The target was the toxin-antitoxin system YwqK family antitoxin from a Verrucomicrobiales bacterium.

Target sequence: MGFNYYLLLSVLWQAFLFECSSPAESEINSDNQSKLRTNLKNLDIIGDGPDLENPIFVKKNTQTPVSLKVFENYKSGQKKAIGSLKNGKHQGSWFYWYESGEKKCDINFLNGNRHGVWIFWHKNGERKYIGKYSNGKMDGHWIYWHENGNKRFEGSFKEGKMSNGKYWNSKGETVNSLKEAK

Starting minibinder sequence: MKLTPDELMRKAYKLARRLFREGKLDEDDAYEITDEDGNTYTVLLEAQDDPLFPILIVFIEEEEE

In silico complex, binder last:
Amino acid sequence: MGFNYYLLLSVLWQAFLFECSSPAESEINSDNQSKLRTNLKNLDIIGDGPDLENPIFVKKNTQTPVSLKVFENYKSGQKKAIGSLKNGKHQGSWFYWYESGEKKCDINFLNGNRHGVWIFWHKNGERKYIGKYSNGKMDGHWIYWHENGNKRFEGSFKEGKMSNGKYWNSKGETVNSLKEAK
Amino acid sequence: MKLTPDELMRKAYKLARRLFREGKLDEDDAYEITDEDGNTYTVLLEAQDDPLFPILIVFIEEEEE
Repeated sequence: MGFNYYLLLSVLWQAFLFECSSPAESEINSDNQSKLRTNLKNLDIIGDGPDLENPIFVKKNTQTPVSLKVFENYKSGQKKAIGSLKNGKHQGSWFYWYESGEKKCDINFLNGNRHGVWIFWHKNGERKYIGKYSNGKMDGHWIYWHENGNKRFEGSFKEGKMSNGKYWNSKGETVNSLKEAK
Repeated sequence: MKLTPDELMRKAYKLARRLFREGKLDEDDAYEITDEDGNTYTVLLEAQDDPLFPILIVFIEEEEE
């Protein structure tokens, strides 16, 4: 009998893993040692009520909130989201991508609430939305664009309430509502 | 009485989550929310594949009563 097939496969697998670890990746991780990046799917989520109001990310199989850098990938392995959690809540800058690899949004949170500048792009790279949140509410100047780069909406918000607004269809013609702005 | 912005945001989140789970959410369509007093609100819903923050309500238009 003599040859251990499983031992040979283990050695080849370790050599493969060793070659996939590059000095640049190792140096990057060393430079960012304050927090490890954790896949969001390896966390549990708790919250209030059936709709998970006030959701909090916790260590798997615990109720301990986490504070760490996180990421999420599509099933294809493509990058989906990168950001941070603080006490289990979205915190600071968050970046999302379409599965095809284009930037989707650059958004901000403060203690789990929408906060700061929020920017979205269409898949084709044209701007989609730009505006600001304060305390979870739309605040200040907001602009929306059609996929062709023409404006769709422009208006001002205070504490989530629109104080004015203009609407355009994709041909650039003024219209009177969001429904007409196609 | 009209919904407050927070109440409307919560209703918009619920609507968007339901539509997303059903595969019916279209980010370019405007949707309507009607309150108990018959006021209507037009919302634009952003789809995400994150069950807790998949929905970004970028615009909420109040229709005239």

All structures and binding outcomes described here were computed rather than measured.

## Candidate 1

Ile57Ser + Phe59Met altered the binder's third strand. The Ile57 backbone had hydrogen-bonded to target Tyr133, while Phe59 had grazed target Met138 and Phe157. Relative to the starting design, the incumbent, the mutations left predicted association about the same and were not kept.

Ser57 hydrogen-bonded to target Tyr129, and Met59 settled against target Met138, Tyr144, Phe153 and Leu178. These gains may merely have offset losses, including the backbone bond.

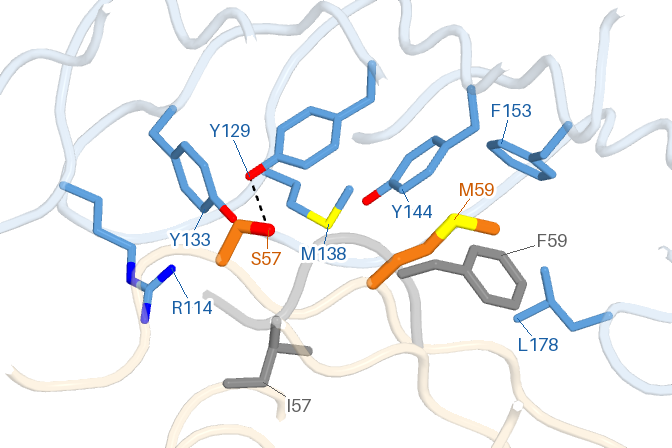
Phe59Met + Ile57Ser beside target Tyr129, Tyr133, Met138 and Tyr144, with old side chains gray, new ones orange and target residues blue. Only one of the repeated predictions is pictured each time, with dashes for its possible hydrogen bonds; only those that persist from model to model count as bonds in the text.

## Candidate 2

In Asp49His + Leu56Val + Ile57Val, the original residues had supplied, respectively, a salt bridge to target Lys80, packing against target Trp118 and Phe120, and the bond to target Tyr133. With these mutations in place, predicted affinity was essentially unchanged, and the incumbent stood.

The binder shifted, with His49 hydrogen-bonding to target Tyr96 and the Val56 backbone to target Arg114, apparently an even exchange.

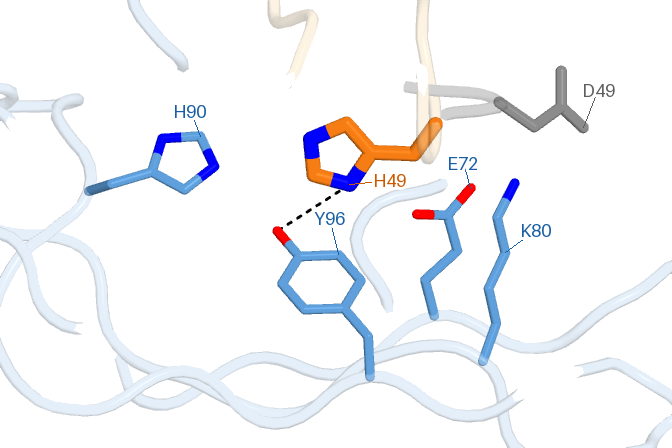
Asp49His near target Glu72, Lys80, His90 and Tyr96.

## Candidate 3

Pro5Lys + Lys14Leu + Phe59Leu reached into the first helix, where Pro5 had rested on target Gly160 and Lys14 had brushed target Asp51; Phe59 was only lightly engaged. The variant seemed, in the model, to bind less strongly than the incumbent and was dropped.

No reliable bound arrangement emerged, so contacts could not explain the decline.

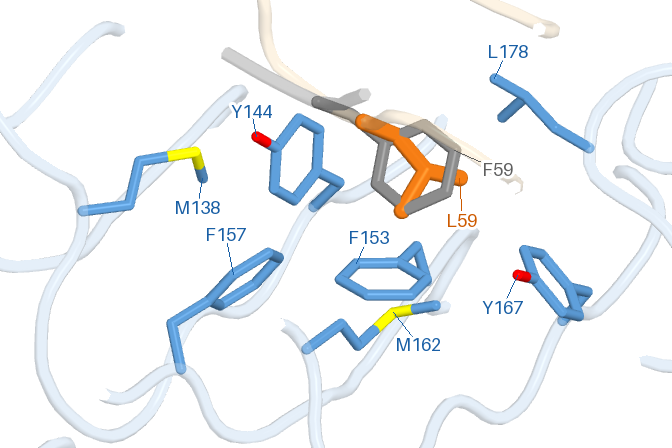
Phe59Leu with target Met138, Tyr144, Phe153 and Phe157.

## Candidate 4

Leu52Ile + Val58Pro + Phe59Asn replaced a loop leucine lying against target Ile45, Pro55 and Phe57, a valine against target Tyr129 and Tyr144, and the loosely placed phenylalanine. The mutations did not appreciably alter predicted association, and the incumbent remained.

In a shifted pose, Ile52 had no lasting partner, but Pro58 met target Phe157 and Met162, perhaps compensating.

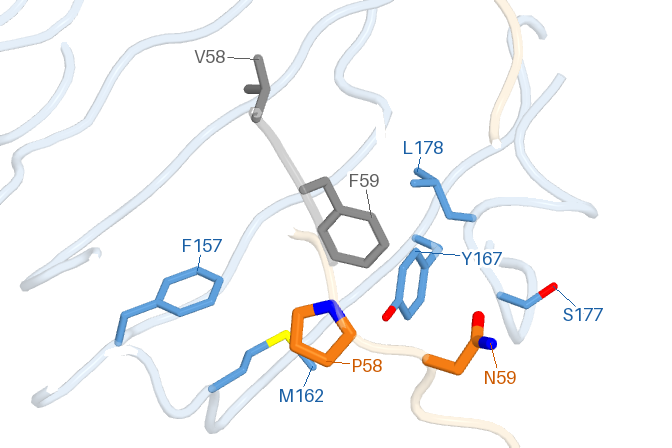
Val58Pro + Phe59Asn near target Phe157, Met162 and Tyr167, with the old binder superimposed on the new pose.

## Candidate 5

Glu32Gly + Glu46Arg + Glu61Phe exchanged acidic residues. Glu32 had paired with target Lys179 and Glu46 with target Lys128, whereas Glu61 had scarcely reached target Tyr167. Once these mutations were introduced, computed affinity was far lower, and they were discarded.

The binder could not be placed confidently. Removing salt-bridge partners and putting arginine near a target lysine plausibly spoiled the charge match.

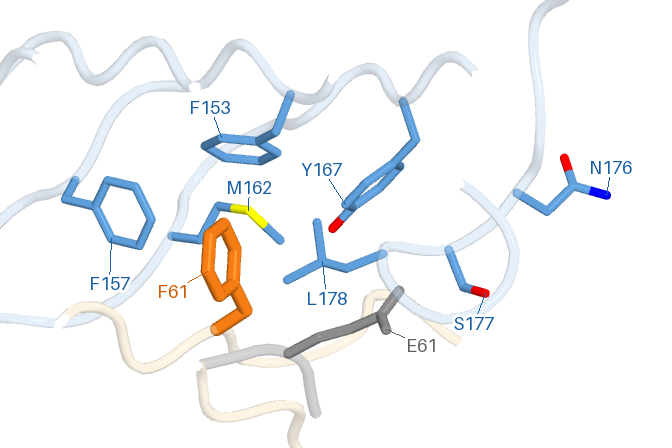
Glu61Phe with target Tyr167, Ser177 and Leu178.

## Candidate 6

Leu52Asn + Phe59Leu + Ile60Val changed the leucine on the patch around target Pro55, along with strand residues that skimmed target Phe157. The variant was predicted to bind about as strongly as the incumbent, which stayed.

Asn52 made no steady contact, while Leu59 nestled among target Tyr144, Phe153, Phe157 and Leu178. Hydrophobic packing may simply have moved between sites.

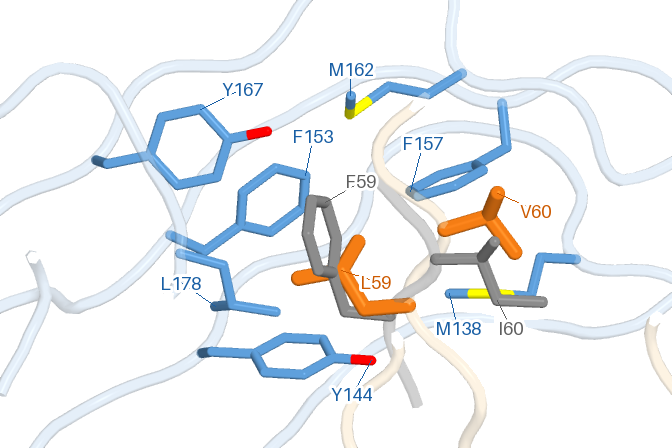
Phe59Leu + Ile60Val beside target Tyr144, Phe153, Phe157 and Met162.

## Candidate 7

Before Pro5Gln + Gln48Ile + Leu56Phe, Pro5 had touched target Gly160, Gln48 had hovered by target Tyr96, Lys104 and Phe120, and Leu56 had covered target Trp118 and Phe120. Relative to the incumbent, the mutations strengthened predicted association and were carried forward.

The pose shifted. Gln5 hydrogen-bonded to the target Gly160 backbone, Ile48 packed against target Tyr96, Cys105 and Phe120, and the Phe56 backbone bonded to target Arg114. Isoleucine, nonpolar and comfortable in strands, probably suited that aromatic surface, although its contribution was not isolated.

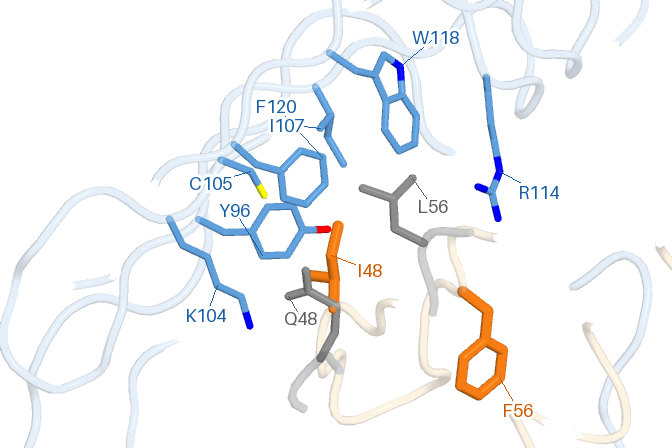
Gln48Ile + Leu56Phe among target Tyr96, Cys105, Arg114 and Phe120.

## Candidate 8

Glu27Asp + Phe59Tyr shortened the acid paired with target Lys128 and added a hydroxyl to a ring now enclosed by target Tyr129, Met138, Trp142, Tyr144 and Phe153. With both present, expected affinity was lower, so neither was kept.

Asp27 preserved the salt bridge, but Tyr59 only grazed target Met138 and Phe157. The cost of burying a hydroxyl may have kept it from the pocket.

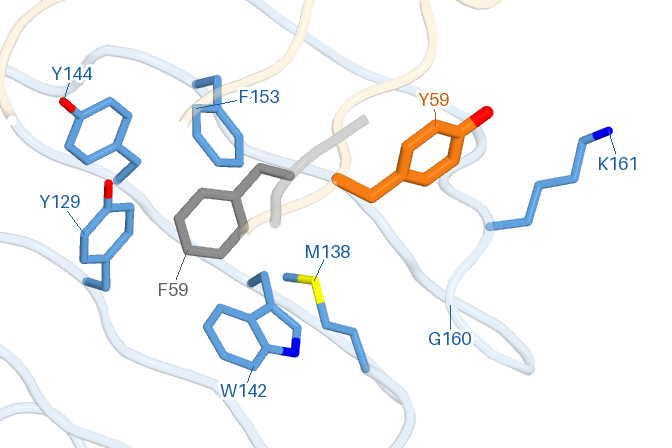
Phe59Tyr with target Tyr129, Met138, Trp142, Tyr144 and Phe153.

## Candidate 9

Gln5Asn + Leu44Ala + Glu46Met involved the glutamine bonded to target Gly160, a leucine against target Arg152 and Leu178, and a glutamate paired with target Lys128. The modelled variant appeared to bind less strongly than the incumbent and was set aside.

Asn5 bonded to the target Glu159 backbone, Ala44 hardly reached target Leu178, and Met46 lay against target Phe120 and Tyr129. Lost bulk at position 44 and lost polarity at 46 were both plausible causes.

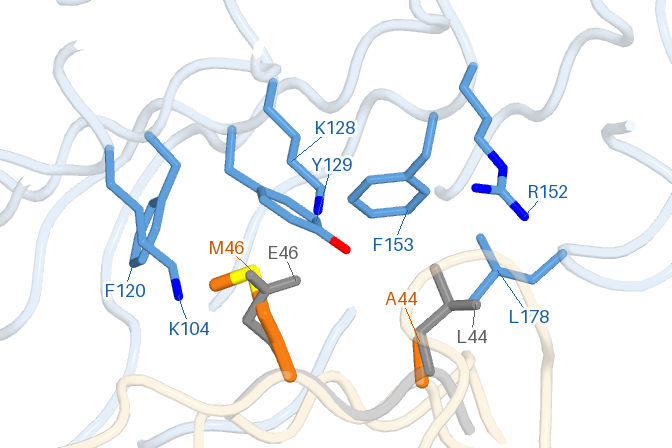
Glu46Met + Leu44Ala near target Phe120, Lys128, Arg152 and Leu178.

## Candidate 10

Glu27Gln + Phe59Tyr + Glu62Ala changed a partner of target Lys128, the pocket phenylalanine, and a glutamate bonded to the backbone of target Asn164 and Gly165. The mutations weakened predicted association, leaving the incumbent in place.

Gln27 lost the salt bridge, Ala62 disengaged, and Tyr59 retained only target Met138. Tyrosine again seemed a poor fit, though the other losses could also have mattered.

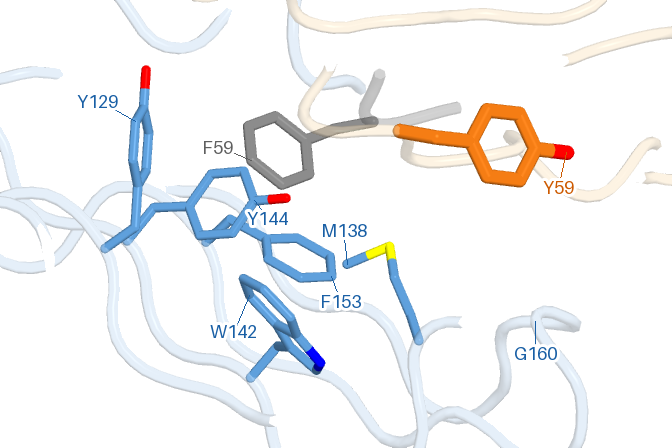
Phe59Tyr beside target Met138, Trp142 and Phe153.

## Candidate 11

Ala30Met + Asp50Asn modified the loops. Ala30 had sat against target Leu178 and Lys179, and Asp50 had lightly touched target Glu72, His90 and Tyr96. Once both mutations were made, predicted affinity was lower, and they were abandoned.

Met30 additionally reached target Lys182 and Asn50 stayed peripheral, but binder Leu44 parted from target Arg152. The long methionine may have disturbed neighboring packing.

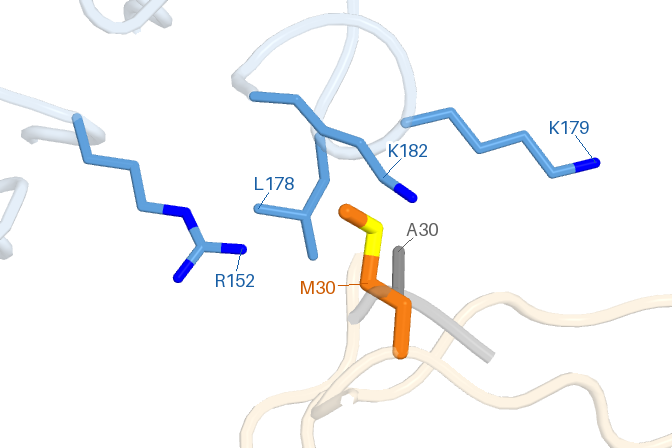
Ala30Met with target Arg152, Leu178, Lys179 and Lys182.

## Candidate 12

Arg17Tyr + Phe53Pro replaced a helix arginine lacking any stable target partner and a loop phenylalanine against target Pro55 and His90. By prediction, the variant bound more strongly than the incumbent and succeeded it.

Tyr17 leaned on target Leu52, and Pro53 still met target Pro55. Either the added helix contact or a stiffer loop could have helped.

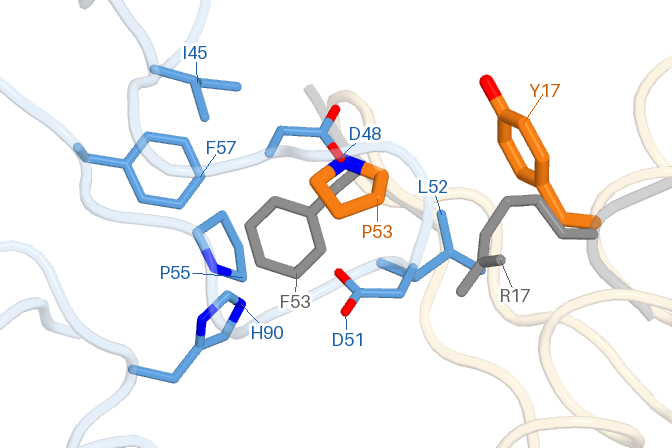
Phe53Pro + Arg17Tyr near target Asp51, Leu52, Pro55 and His90.

## Candidate 13

Leu52His + Ile57Gln + Phe59Leu altered a leucine now just skimming target Ile45, an isoleucine against target Trp118, Phe120 and Tyr129, and the pocket phenylalanine. The mutations left computed association near the incumbent's and were not adopted.

His52 rested on target Ile45, Gln57 hydrogen-bonded to target Tyr133 and Tyr144, and Leu59 contacted target Tyr144, Phe153, Phe157 and Leu178. The new interactions apparently balanced the packing surrendered.

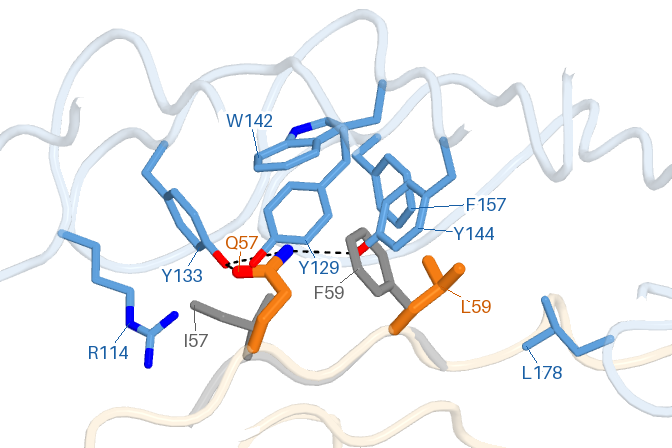
Phe59Leu + Ile57Gln among target Tyr129, Tyr133, Tyr144 and Phe157.

## Candidate 14

Ala30Val + Glu46Gln + Asp49Leu enlarged the alanine beside target Leu178 and Lys179 and neutralized acids paired with target Lys128 and Lys80, respectively. With these mutations in the sequence, predicted affinity was higher, and the candidate became the incumbent.

Val30 kept alanine's partners, and Gln46 hydrogen-bonded to target Lys128 and Tyr144. Leu49 had no persistent contact, but binder Asp50 took over the salt bridge to target Lys80. Glutamine, which both donates and accepts hydrogen bonds, may have suited its mixed surroundings, though the gain belonged to the whole set.

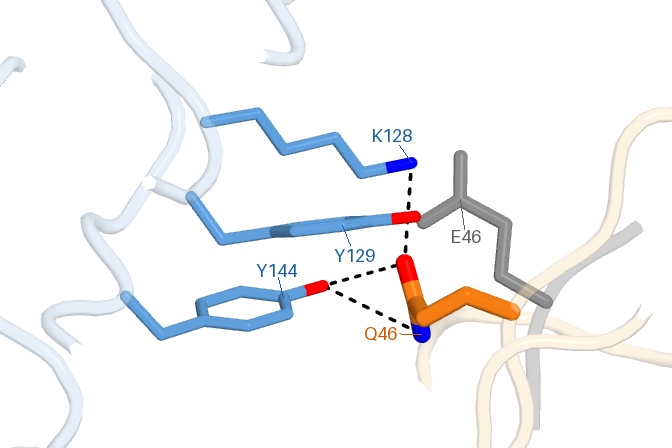
Glu46Gln with target Lys128, Tyr129 and Tyr144.

## Candidate 15

Asp50Ser + Phe59Trp + Glu61Gln changed the new partner of target Lys80, the pocket phenylalanine, and a glutamate against target Ser177 and Leu178. The variant was predicted to bind far less strongly than the incumbent and was rejected.

Trp59 and Gln61 retained their predecessors' contacts, but Ser50 lost the salt bridge, and binder Leu44 left target Arg152 and Phe153. The missing charge, crowding by tryptophan, or both may have been responsible.

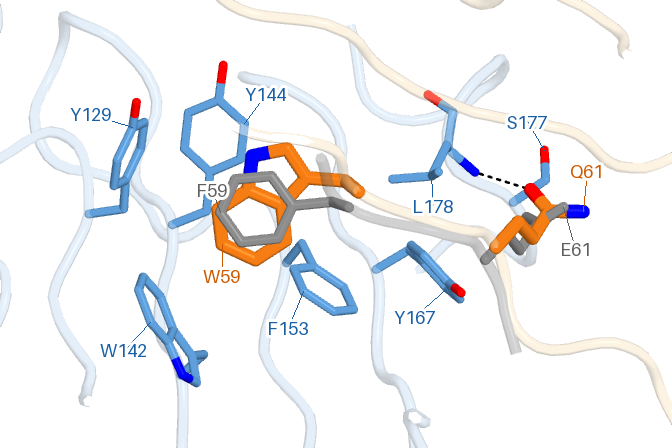
Phe59Trp + Glu61Gln beside target Trp142, Phe153, Ser177 and Leu178.

## Candidate 16

Before Ala47Leu + Phe56Trp + Ile60Thr, Ala47 had brushed target Lys104, the Phe56 backbone had bonded to target Arg114, and Ile60 had grazed target Met162. The mutations greatly weakened predicted association, and the incumbent was retained.

Trp56 kept the backbone bond, while Leu47 and Thr60 made little or no contact. Binder Leu44 again left target Arg152 and Phe153, but contacts at the mutated sites did not explain so large a decline.

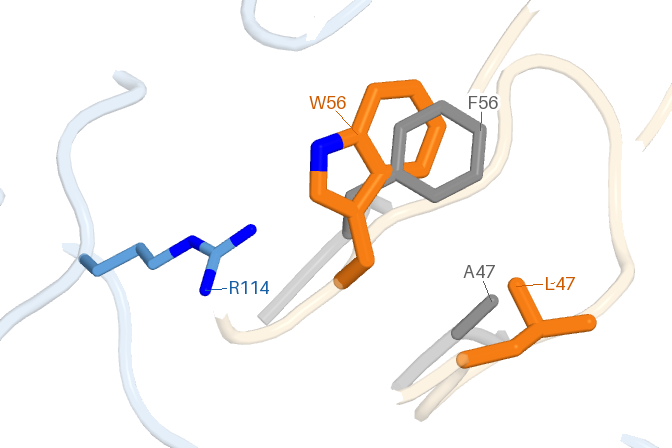
Phe56Trp + Ala47Leu with target Arg114.

## What the predictions favored

Candidate 14 was the best design overall, with a confidently modelled interface and far better predicted binding than the start. It carried Pro5Gln + Arg17Tyr + Ala30Val + Glu46Gln + Gln48Ile + Asp49Leu + Phe53Pro + Leu56Phe.

Final sequence: MKLTQDELMRKAYKLAYRLFREGKLDEDDVYEITDEDGNTYTVLLQAILDPLPPIFIVFIEEEEE

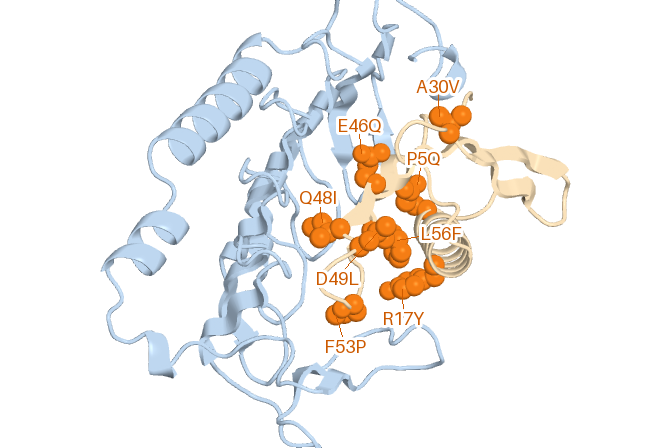
The final complex, with the target pale blue, the binder pale orange and side chains that differ from the start as orange spheres.

Because mutations came in groups, preferences at single positions remained inferences. The predictions favored hydrophobic binder strands against the target's aromatic face: Leu44 by target Arg152 and Phe153, Ile48 by target Tyr96 and Phe120, Ile55 and Ile57 by target Trp118, and Phe59 in the pocket around target Trp142. Leucine at 59 and glutamine at 57 were tolerated together.

Around this core, they favored hydrogen-bonding glutamines at binder positions 5 and 46, tyrosine at 17, a compact nonpolar residue at 30 and proline at 53. Binder acids at 6, 27, 29 and 50 paired with target lysines, while Glu62 held the target backbone.

The disfavored combinations included tyrosine or tryptophan at binder position 59, tryptophan at 56, methionine at 30, arginine or methionine at 46, and loss of the acid at 50. The most consistent thing to avoid was shrinking or displacing binder Leu44, whose separation from target Arg152 repeatedly accompanied weaker predicted binding.